The target is a bacterial DUF3597 domain-containing protein: MGILGNIFDKVLHRNKAKAAPAPAPSPAPTQAPTQAAPAPAPAASTPAPQQATETVDVGQVLQEMASLKGDGGGNYQRSIVDLLKLLDLDSSLAARKELADELGVHVAADGSAEQNIALHRAVMDSLAKNGGVVPDSLRQ

The starting binder is a nanobody of 116 residues: QLQLVESGGGLVQAGGSMRLSCAASGSIGDYAMGWHRQAPGKQRELVAAILGKSTSYDDSVKGRFTISRDNTKNTVYLQMNSLKVEDTAVYYCARWFPFRGDAAYWGQGTQVTVSS

Folding the sequences together gives this model.
């Protein structure tokens, strides 16, 4: 799984712990034609809109993760390095180069402020394009 | 509006291989894309998804199916190897929304029939 996929997984990860434990629930969900979300839905008597009733709020997820860090996630709202650190992902130049290739972002030299700003914006845009709620403050 | 057209389906013997293609009317490089299938009497299920260089697969097809894409042709592929009778289904390409858990812009589907 590439860097972008890891970012997506980390944003969704706050719900991954429930896949292993059996939280008092019914069996795993059935797949629907317009597919149920990754989180297991309760039994068929449950209405189809499990996670689909609330799209993942990326801003809220990141804010909650930041509240658990001693530094409040640093400047994750504007900094790709701090964002990657908040997600417990590799924030090295090599990782950012791979991310740039995945996103097609090449506006300046690798590691430059201009390139890093474009990467952060492109990551937020990708989250929004793939169904996440991303506040405008994160898409600057 | 994004249009997706699947092709490449047909009849194949068990153990055989087949490659499906999904041609998009516009750029797909920024989108997660998925191959789904619906067997007779079953619900449609996600089989494989691709975003950038990242791929994921349903457990029933891991090691046998490979999703890939060619952004210069706006095309997503599903290479299916070691096909089994239970892989018989209509296969659909769609834009996948992992943060909503649903898909959109469904193609018309292409039938894959695996005979014993």
């Amino acid at each position: 799984m590439g860097i972008l996929g890891n970012i997506f997984d980390k944003v969704l990860h706050r719900n991954k712990a429930k896949a292993a434990p059996a939280p008092a629930p019914s069996p795993a969900p059935t797949q629907a034609p317009t597919q149920a979300a990754p989180a297991p839905a309760p039994a068929a008597s449950t209405p189809a809109p499990q996670q689909a009733t609330e799209t993942v709020d990326v801003g809220q997820v990141l804010q909650e993760m930041a509240s658990l860090k001693g530094d409040g996630g640093g400047n994750y709202q504007r900094s790709i390095v701090d964002l990657l650190k908040l997600l417990d992902l590799d924030s090295s130049l090599a990782a950012r180069k791979e991310l740039a290739d995945e996103l097609g972002v090449h506006v300046a030299a690798d590691g430059s402020a201009e390139q890093n700003i474009a990467l952060h914006r492109a990551v937020m845009d990708s989250l929004a394009k793939n169904g996440g709620v991303v506040p405008d403050s994160l898409r600057q | 509006q994004l249009q997706l057209v699947e092709s490449g389906g047909g009849l194949v013997q068990a153990g055989g291989s087949m490659r499906l293609s999904c041609a998009a009317s516009g750029s797909i490089g920024d989108y997660a894309m998925g191959w789904h299938r619906q067997a007779p009497g079953k619900q449609r299920e996600l089989v494989a998804a691709i975003l950038g260089k990242s791929t994921s697969y349903d457990d029933s097809v891991k090691g046998r199916f490979t999703i890939s894409r060619d952004n210069t042709k706006n095309t997503v592929y599903l290479q299916m190897n070691s096909l089994k009778v239970e892989d018989t289904a209509v296969y659909y390409c769609a834009r996948w929304f992992p943060f909503r858990g649903d898909a959109a812009y469904w193609g018309q589907g292409t039938q894959v029939t695996v005979s014993s």

The site combines a hydrophobic patch with exposed backbone. Target Leu4, Phe8, Leu12 and Leu127 sit in helices, as do the polar Lys129 and Asn130, while Val56, Gly131 and Gly132 lie in loops. Binder Phe99, in CDR3, reaches into this patch beside Pro98, with CDR1 against target Lys129 and Asn130 and CDR2 against the target's N-terminus. Numbering is sequential along each chain and follows no antibody scheme. All the structures here are models, and the binding outcomes are predicted from them, not measured.

The first mutant changes binder Ala32 to Val, Pro98 to Gly and Gly101 to Asn. Modelling suggests poorer binding than for the parent, meaning the best design so far, which here is the starting one. In the parent, Ala32 in CDR1 makes a backbone hydrogen bond to target Asn130, Pro98 rests against target Phe8 and Asn130, and Gly101 in CDR3 has no regular partner. The mutant cannot be placed reliably on the target. Replacing proline with glycine may loosen the loop, but the three effects cannot be separated.

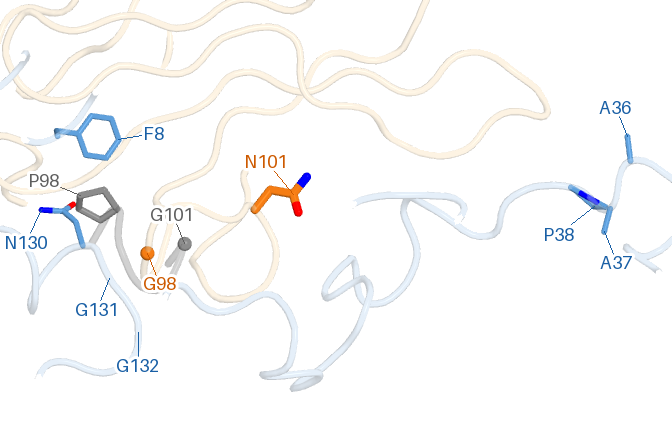
Pro98 to Gly and Gly101 to Asn, with old side chains in gray, new ones in orange, and target residues including Phe8 and Asn130 in blue. The close-ups each come from a single predicted structure, whose polar contacts are dashed; the text follows the consensus of the predictions, so the two can differ.

Changing Tyr31 to Trp, Phe99 to Leu and Gly101 to Arg gives a mutant that is expected to bind more tightly than the parent. Leu99 keeps most of the phenylalanine's packing, against target Phe8, Leu12, Val56, Leu127, Gly131 and Gly132, and both main-chain hydrogen bonds, to Val56 and Asn130. Arg101 forms a salt bridge with target Glu54 but also approaches the positive Lys16. In CDR1, Trp31 only grazes target Asn130, and both it and Asp30 give up packing against target Lys129. No single change can be credited from this comparison, and all three pass into the new parent.

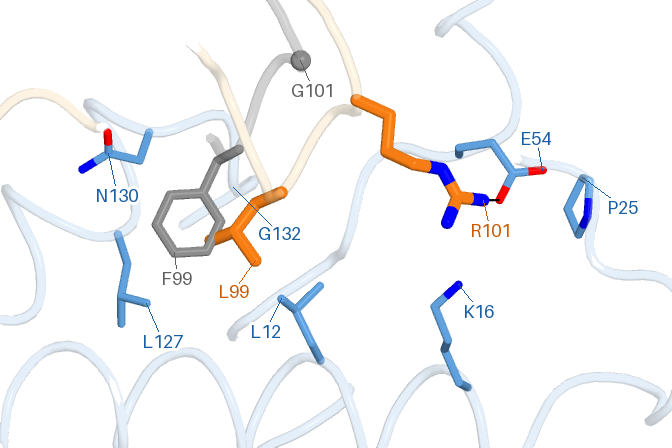
Phe99 to Leu and Gly101 to Arg, with target Leu12, Lys16, Glu54 and Leu127.

With Ser54 to Asn, Pro98 to Phe and Leu99 to Val, predicted affinity is far lower, and the parent stays. No convincing complex emerges. Ser54 in CDR2 normally hydrogen bonds to the backbone of target Gly2 and Gly5, while Pro98 and Leu99 both cover target Phe8. A bulky ring at 98 and a shorter, beta-branched residue at 99 could each spoil that fit, though any of the three changes may be responsible.

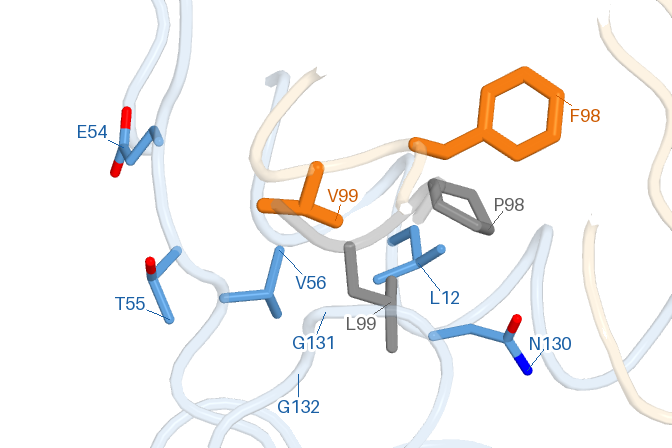
Leu99 to Val and Pro98 to Phe, with target Leu12, Val56 and Asn130.

When Trp96 goes to Ile and Leu99 to Phe, the predicted interaction is essentially unaffected. Either residue at CDR3 position 96 only brushes target Asn130. The phenylalanine adds packing against target Val11 and Asn130, and the binder shifts, with Asp30 gaining a hydrogen bond to target Ser126. These extra contacts bring no net advantage, so neither change is kept.

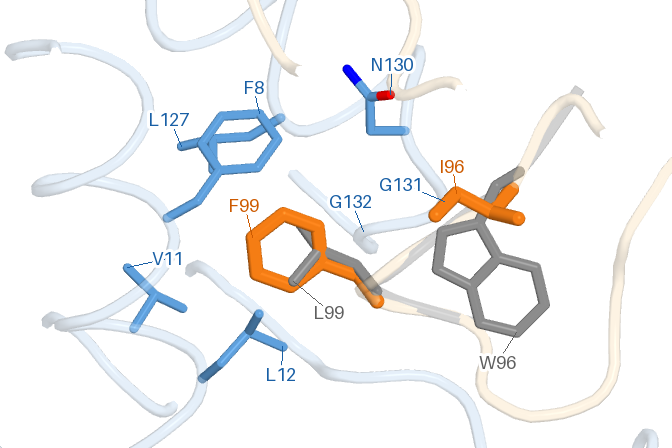
Leu99 to Phe and Trp96 to Ile, with target Phe8, Val11, Leu12 and Asn130.

For Arg101 to Gly alone, the computed result is tighter binding. Glycine makes no lasting contact, so the salt bridge to target Glu54 disappears, along with the close approach to Lys16, and the binder repositions. Perhaps the repulsion cancels the value of the salt bridge, or perhaps the loop benefits from glycine's freedom. The reversion is kept. The parent now differs from the start only by Trp31 and Leu99, so the earlier gain appears to lie with that pair.

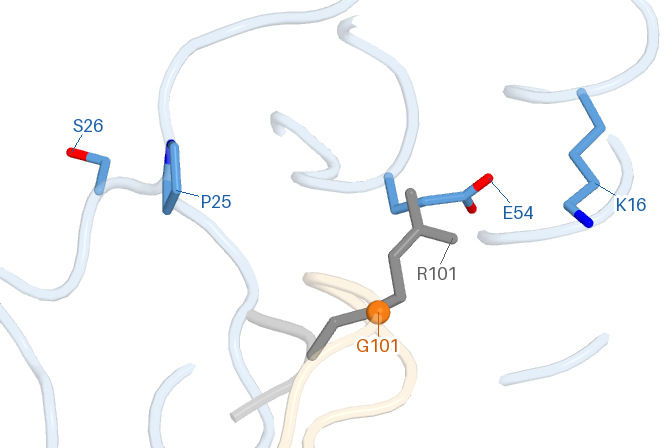
Arg101 to Gly, with target Lys16, Pro25, Ser26 and Glu54.

Modelling Pro98 to Met, Leu99 to Phe and Asp102 to Tyr together suggests much poorer binding, and the parent stands. The mutant has no well-defined position on the target. Two of the changes disturb the CDR3 pair that meets target Phe8 and Asn130, whereas Asp102, further along the loop, has no consistent contact to lose. That makes 98 and 99 the natural suspects, although this mutant cannot distinguish them.

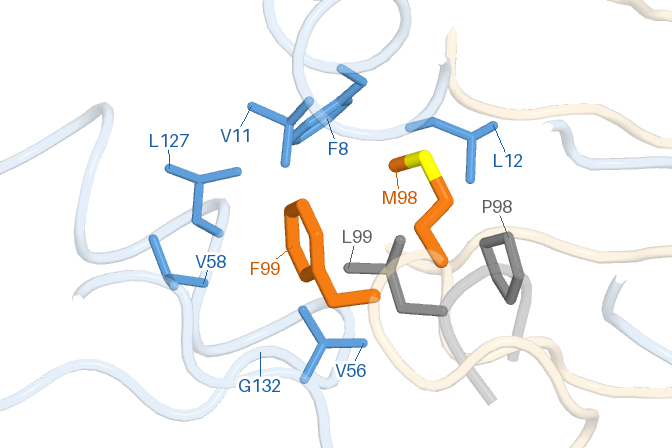
Leu99 to Phe and Pro98 to Met, with target Phe8, Leu12, Val56 and Leu127.

The Ala32 to Val mutant is predicted to bind less tightly than the parent. Valine preserves the backbone hydrogen bond to target Asn130 and even adds packing against it. However, the binder moves, and Lys53 in CDR2 loses its backbone hydrogen bond to target Glu102. The larger side chain probably acts as a wedge, gaining a local contact at the expense of the overall fit. Alanine stays.

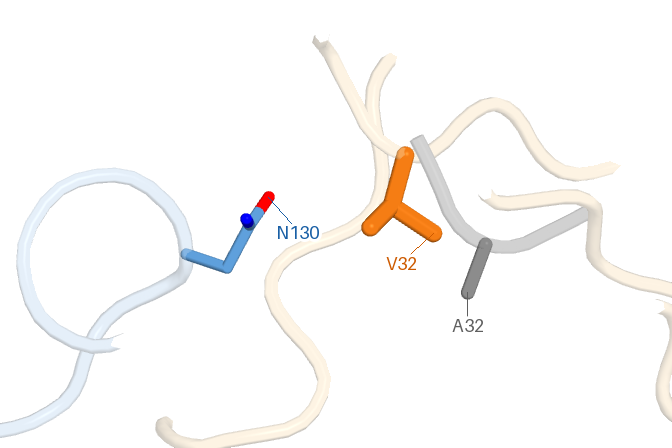
Ala32 to Val, with target Asn130.

For Asp102 to Tyr on its own, predicted affinity is lower than the parent's. Neither side chain engages the target steadily, yet the binder shifts and Leu99 loses its main-chain hydrogen bond to target Val56. The effect therefore looks indirect, possibly acting through the shape of CDR3, and the aspartate is retained.

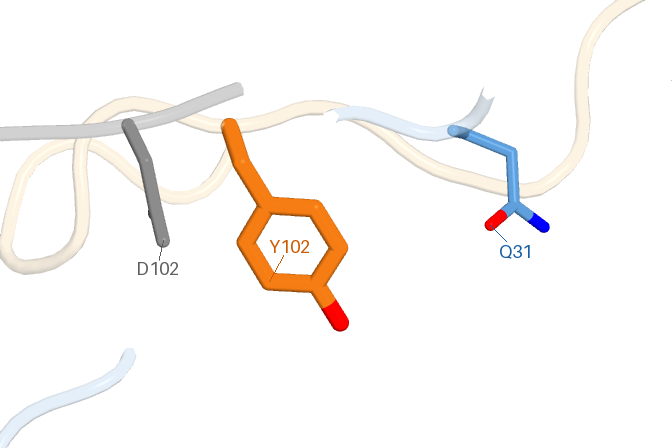
Asp102 to Tyr, with target Gln31.

When Pro98 alone goes to Met, the modelled interaction suffers badly. Proline fits against target Phe8 and Asn130, while the methionine mutant finds no dependable binding mode. Methionine is hydrophobic too, so what is missing is probably proline's compact ring and its restraint on the backbone next to Leu99. This change could by itself account for the failure of the earlier triple mutant containing it, and the parent keeps Pro98.

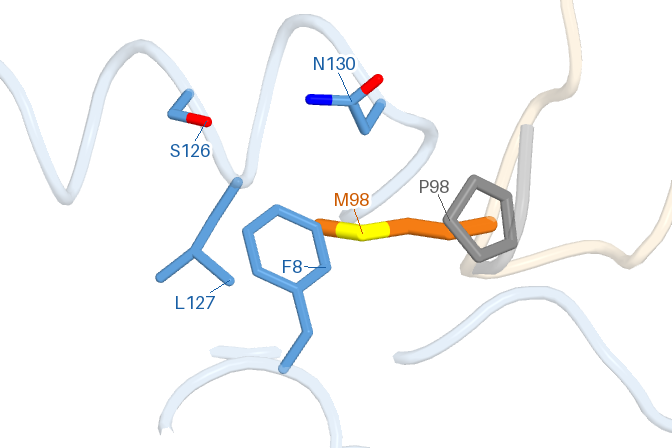
Pro98 to Met, laid onto the parent's pose, with target Phe8, Ser126, Leu127 and Asn130.

For Trp31 to Tyr, Ala32 to Ile and Leu99 to Phe, computed binding is far weaker, and none is adopted. The complex is too uncertain to show what becomes of the contacts that all three positions make with target Asn130. Tyr31 and Phe99 simply restore the starting residues, so this is the starting nanobody with Ile32. Since that nanobody has a defined interface, isoleucine is the likely disruption, in keeping with the cost of valine here.

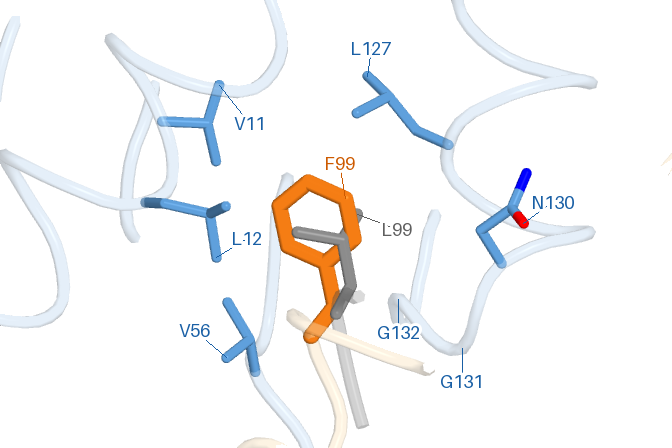
Leu99 to Phe, with target Val11, Leu12, Val56 and Leu127.

Modelling Leu51 to Met with Leu99 to Val points to much poorer binding. In the parent, Leu51 in CDR2 lies against target Leu4 and Phe8, and Leu99 also meets Phe8. With both replaced, no trustworthy arrangement is found. Both new residues are nonpolar, which suggests that this patch is sensitive to shape as well as hydrophobicity. The loss cannot be divided between the two changes, and both leucines stay.

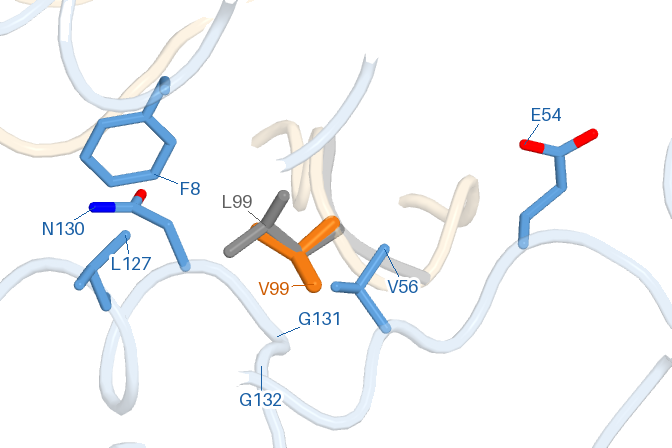
Leu99 to Val, laid onto the parent's pose, with target Phe8, Val56 and Leu127.

The Trp31 to His mutant should, by prediction, bind more tightly than the parent. Where tryptophan skims target Asn130, histidine lightly touches both Lys129 and Asn130. The binder adjusts, and Arg95 in CDR3 gains a hydrogen bond to target Asn130. A smaller, more polar ring plausibly suits this polar edge and lets its neighbours settle better. His31 is carried forward.

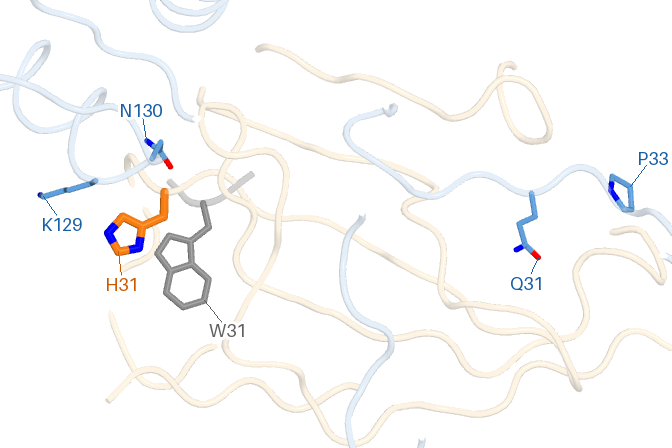
Trp31 to His, with target Gln31, Pro33, Lys129 and Asn130.

With Leu99 to Phe as the only change, predicted affinity is far lower. The ring again adds contacts with target Val11 and Asn130 and keeps both main-chain hydrogen bonds. But the binder is displaced: Lys53 loses its backbone hydrogen bond to target Glu102, and Phe97 comes away from target Gly131. The extra bulk seems to be accommodated at the expense of other contacts. The cost evidently depends on context, since phenylalanine is about neutral alongside Ile96 and Trp31. Leu99 remains.

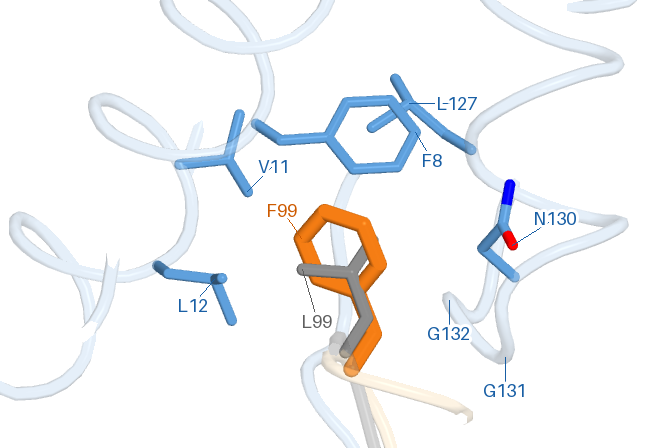
Leu99 to Phe, with target Phe8, Val11, Asn130 and Gly131.

When Gly52 goes to Leu and Ser54 to Thr, both in CDR2, the predicted interaction benefits. Glycine hardly reaches target Glu102, whereas leucine packs against both Glu102 and Leu4. Threonine keeps serine's hydrogen bond to the backbone of target Gly2 and, with its extra methyl group, also contacts Met1 and Gly5. As the binder resettles, Asp30 hydrogen bonds to target Ser126, His31 packs against Lys129, and framework Leu46 meets target Pro49, although Lys53 loses its bond to Glu102. Fuller coverage of the target's N-terminal surface is a reasonable explanation, with neither change isolated. Both join the parent.

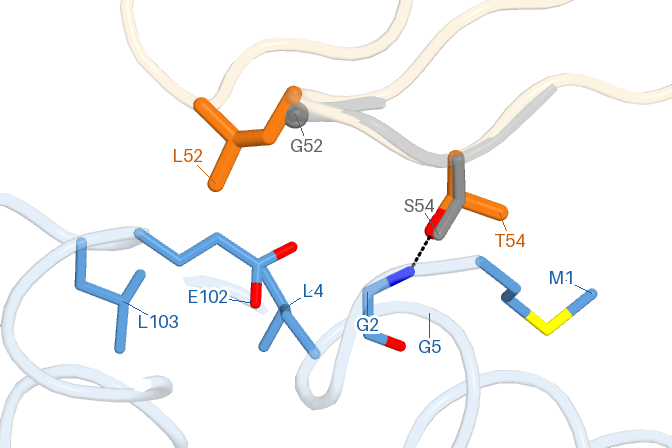
Ser54 to Thr and Gly52 to Leu, with the old binder laid onto the new pose beside target Met1, Gly2, Leu4, Gly5 and Glu102.

For Ala32 to Asp, Lys53 to Thr and Gly101 to Asn, the calculation gives much weaker binding, and the parent is unchanged. The mutant does not settle into a credible complex. In the parent, Lys53 only just reaches target Gly2 and Glu102, and Gly101 brushes Gln51 and Ala52. A charged group at position 32, close against target Asn130, is a plausible problem, but losing the lysine's charge or the glycine's flexibility may also matter.

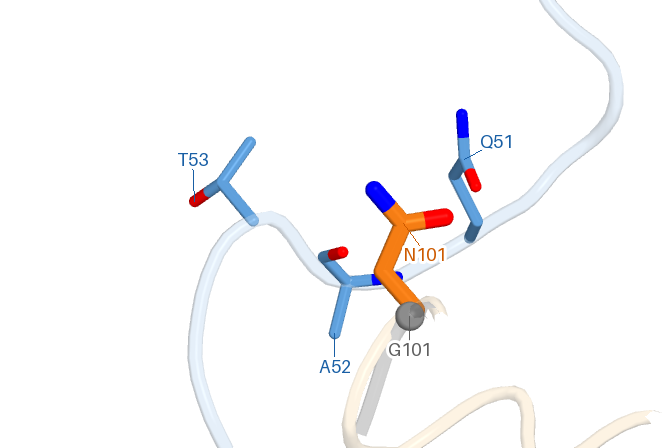
Gly101 to Asn, laid onto the parent's pose, with target Gln51, Ala52 and Thr53.

Modelling Leu99 to Tyr suggests far poorer binding. Leucine's well-defined seat among target Phe8, Leu12, Val56 and Leu127 gives way to an uncertain placement of the whole binder. Tyrosine has the bulk of phenylalanine plus a hydroxyl, which would probably be costly to bury among these nonpolar side chains. The change is dropped.

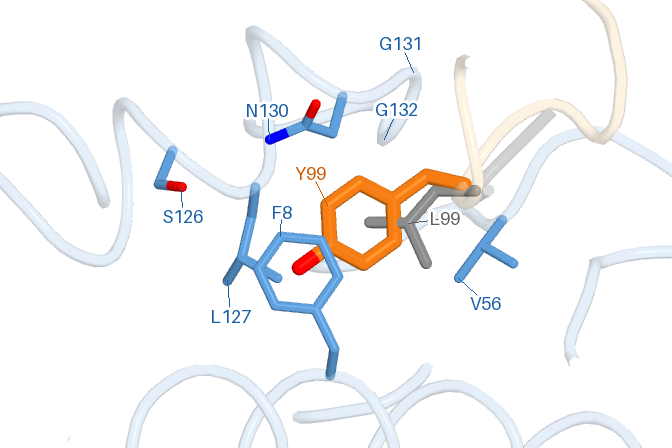
Leu99 to Tyr, laid onto the parent's pose, with target Phe8, Val56, Leu127 and Asn130.

Made in the current parent, Asp102 to Tyr is expected to weaken binding. Again neither residue has a stable target contact, and again the binder shifts. This time Leu46 leaves target Pro49, Trp96 leaves target Gln51, and Pro98 loses a main-chain hydrogen bond to target Ala52. Local contacts do not explain the shift, but a penalty in two backgrounds supports an indirect role for Asp102, which is kept.

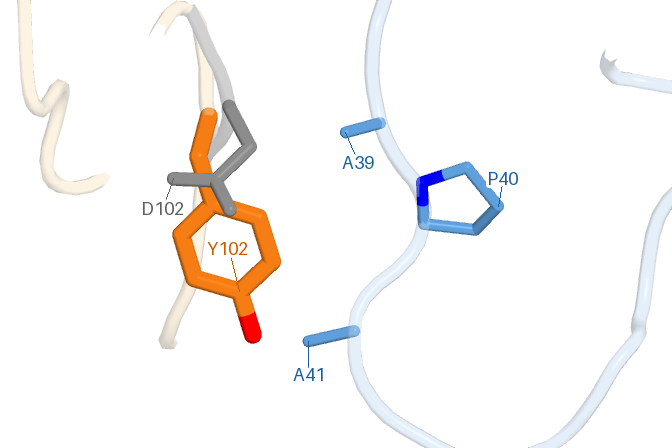
Asp102 to Tyr, with the old binder laid onto the new pose and target Ala39, Pro40 and Ala41.

The best design carries Tyr31 to His, Gly52 to Leu, Ser54 to Thr and Phe99 to Leu. Its interface is modelled with confidence, and it is predicted to bind far better than the starting nanobody.

Its sequence is: QLQLVESGGGLVQAGGSMRLSCAASGSIGDHAMGWHRQAPGKQRELVAAILLKTTSYDDSVKGRFTISRDNTKNTVYLQMNSLKVEDTAVYYCARWFPLRGDAAYWGQGTQVTVSS

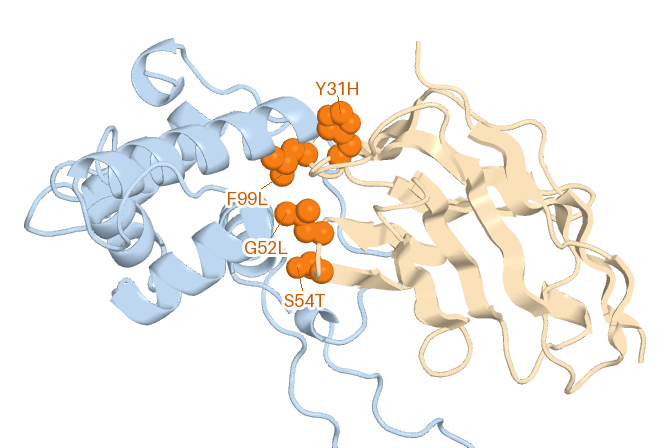
The whole final complex, with the target in pale blue, the binder in pale orange and the side chains that differ from the start as orange spheres.

For this target, the predictions favor an interface centred on binder Pro98 and Leu99. The proline lies against target Phe8 and Asn130, while the leucine fills the hydrophobic patch and pairs its backbone with target Val56 and Asn130. Binder Arg95, Trp96, Phe97 and Arg100 add contacts on either side. In CDR2 the models favor leucines at 51 and 52 against target Leu4, together with threonine at 54, whose hydroxyl can bond to the target's N-terminal backbone. CDR1 does best with modest side chains along the polar edge: Asp30 forming a salt bridge with target Lys129, histidine in preference to tryptophan at 31, and alanine at 32 beside target Asn130.

The predictions argue against enlarging residue 32, replacing Pro98, or putting arginine at 101 or tyrosine at 102. At 99 they disfavor tyrosine and, depending on the surroundings, phenylalanine; valine also fares badly there, though it is only seen with other changes. An added contact, even a salt bridge, is no guarantee of better predicted binding, so each change needs to be judged by what happens across all three loops.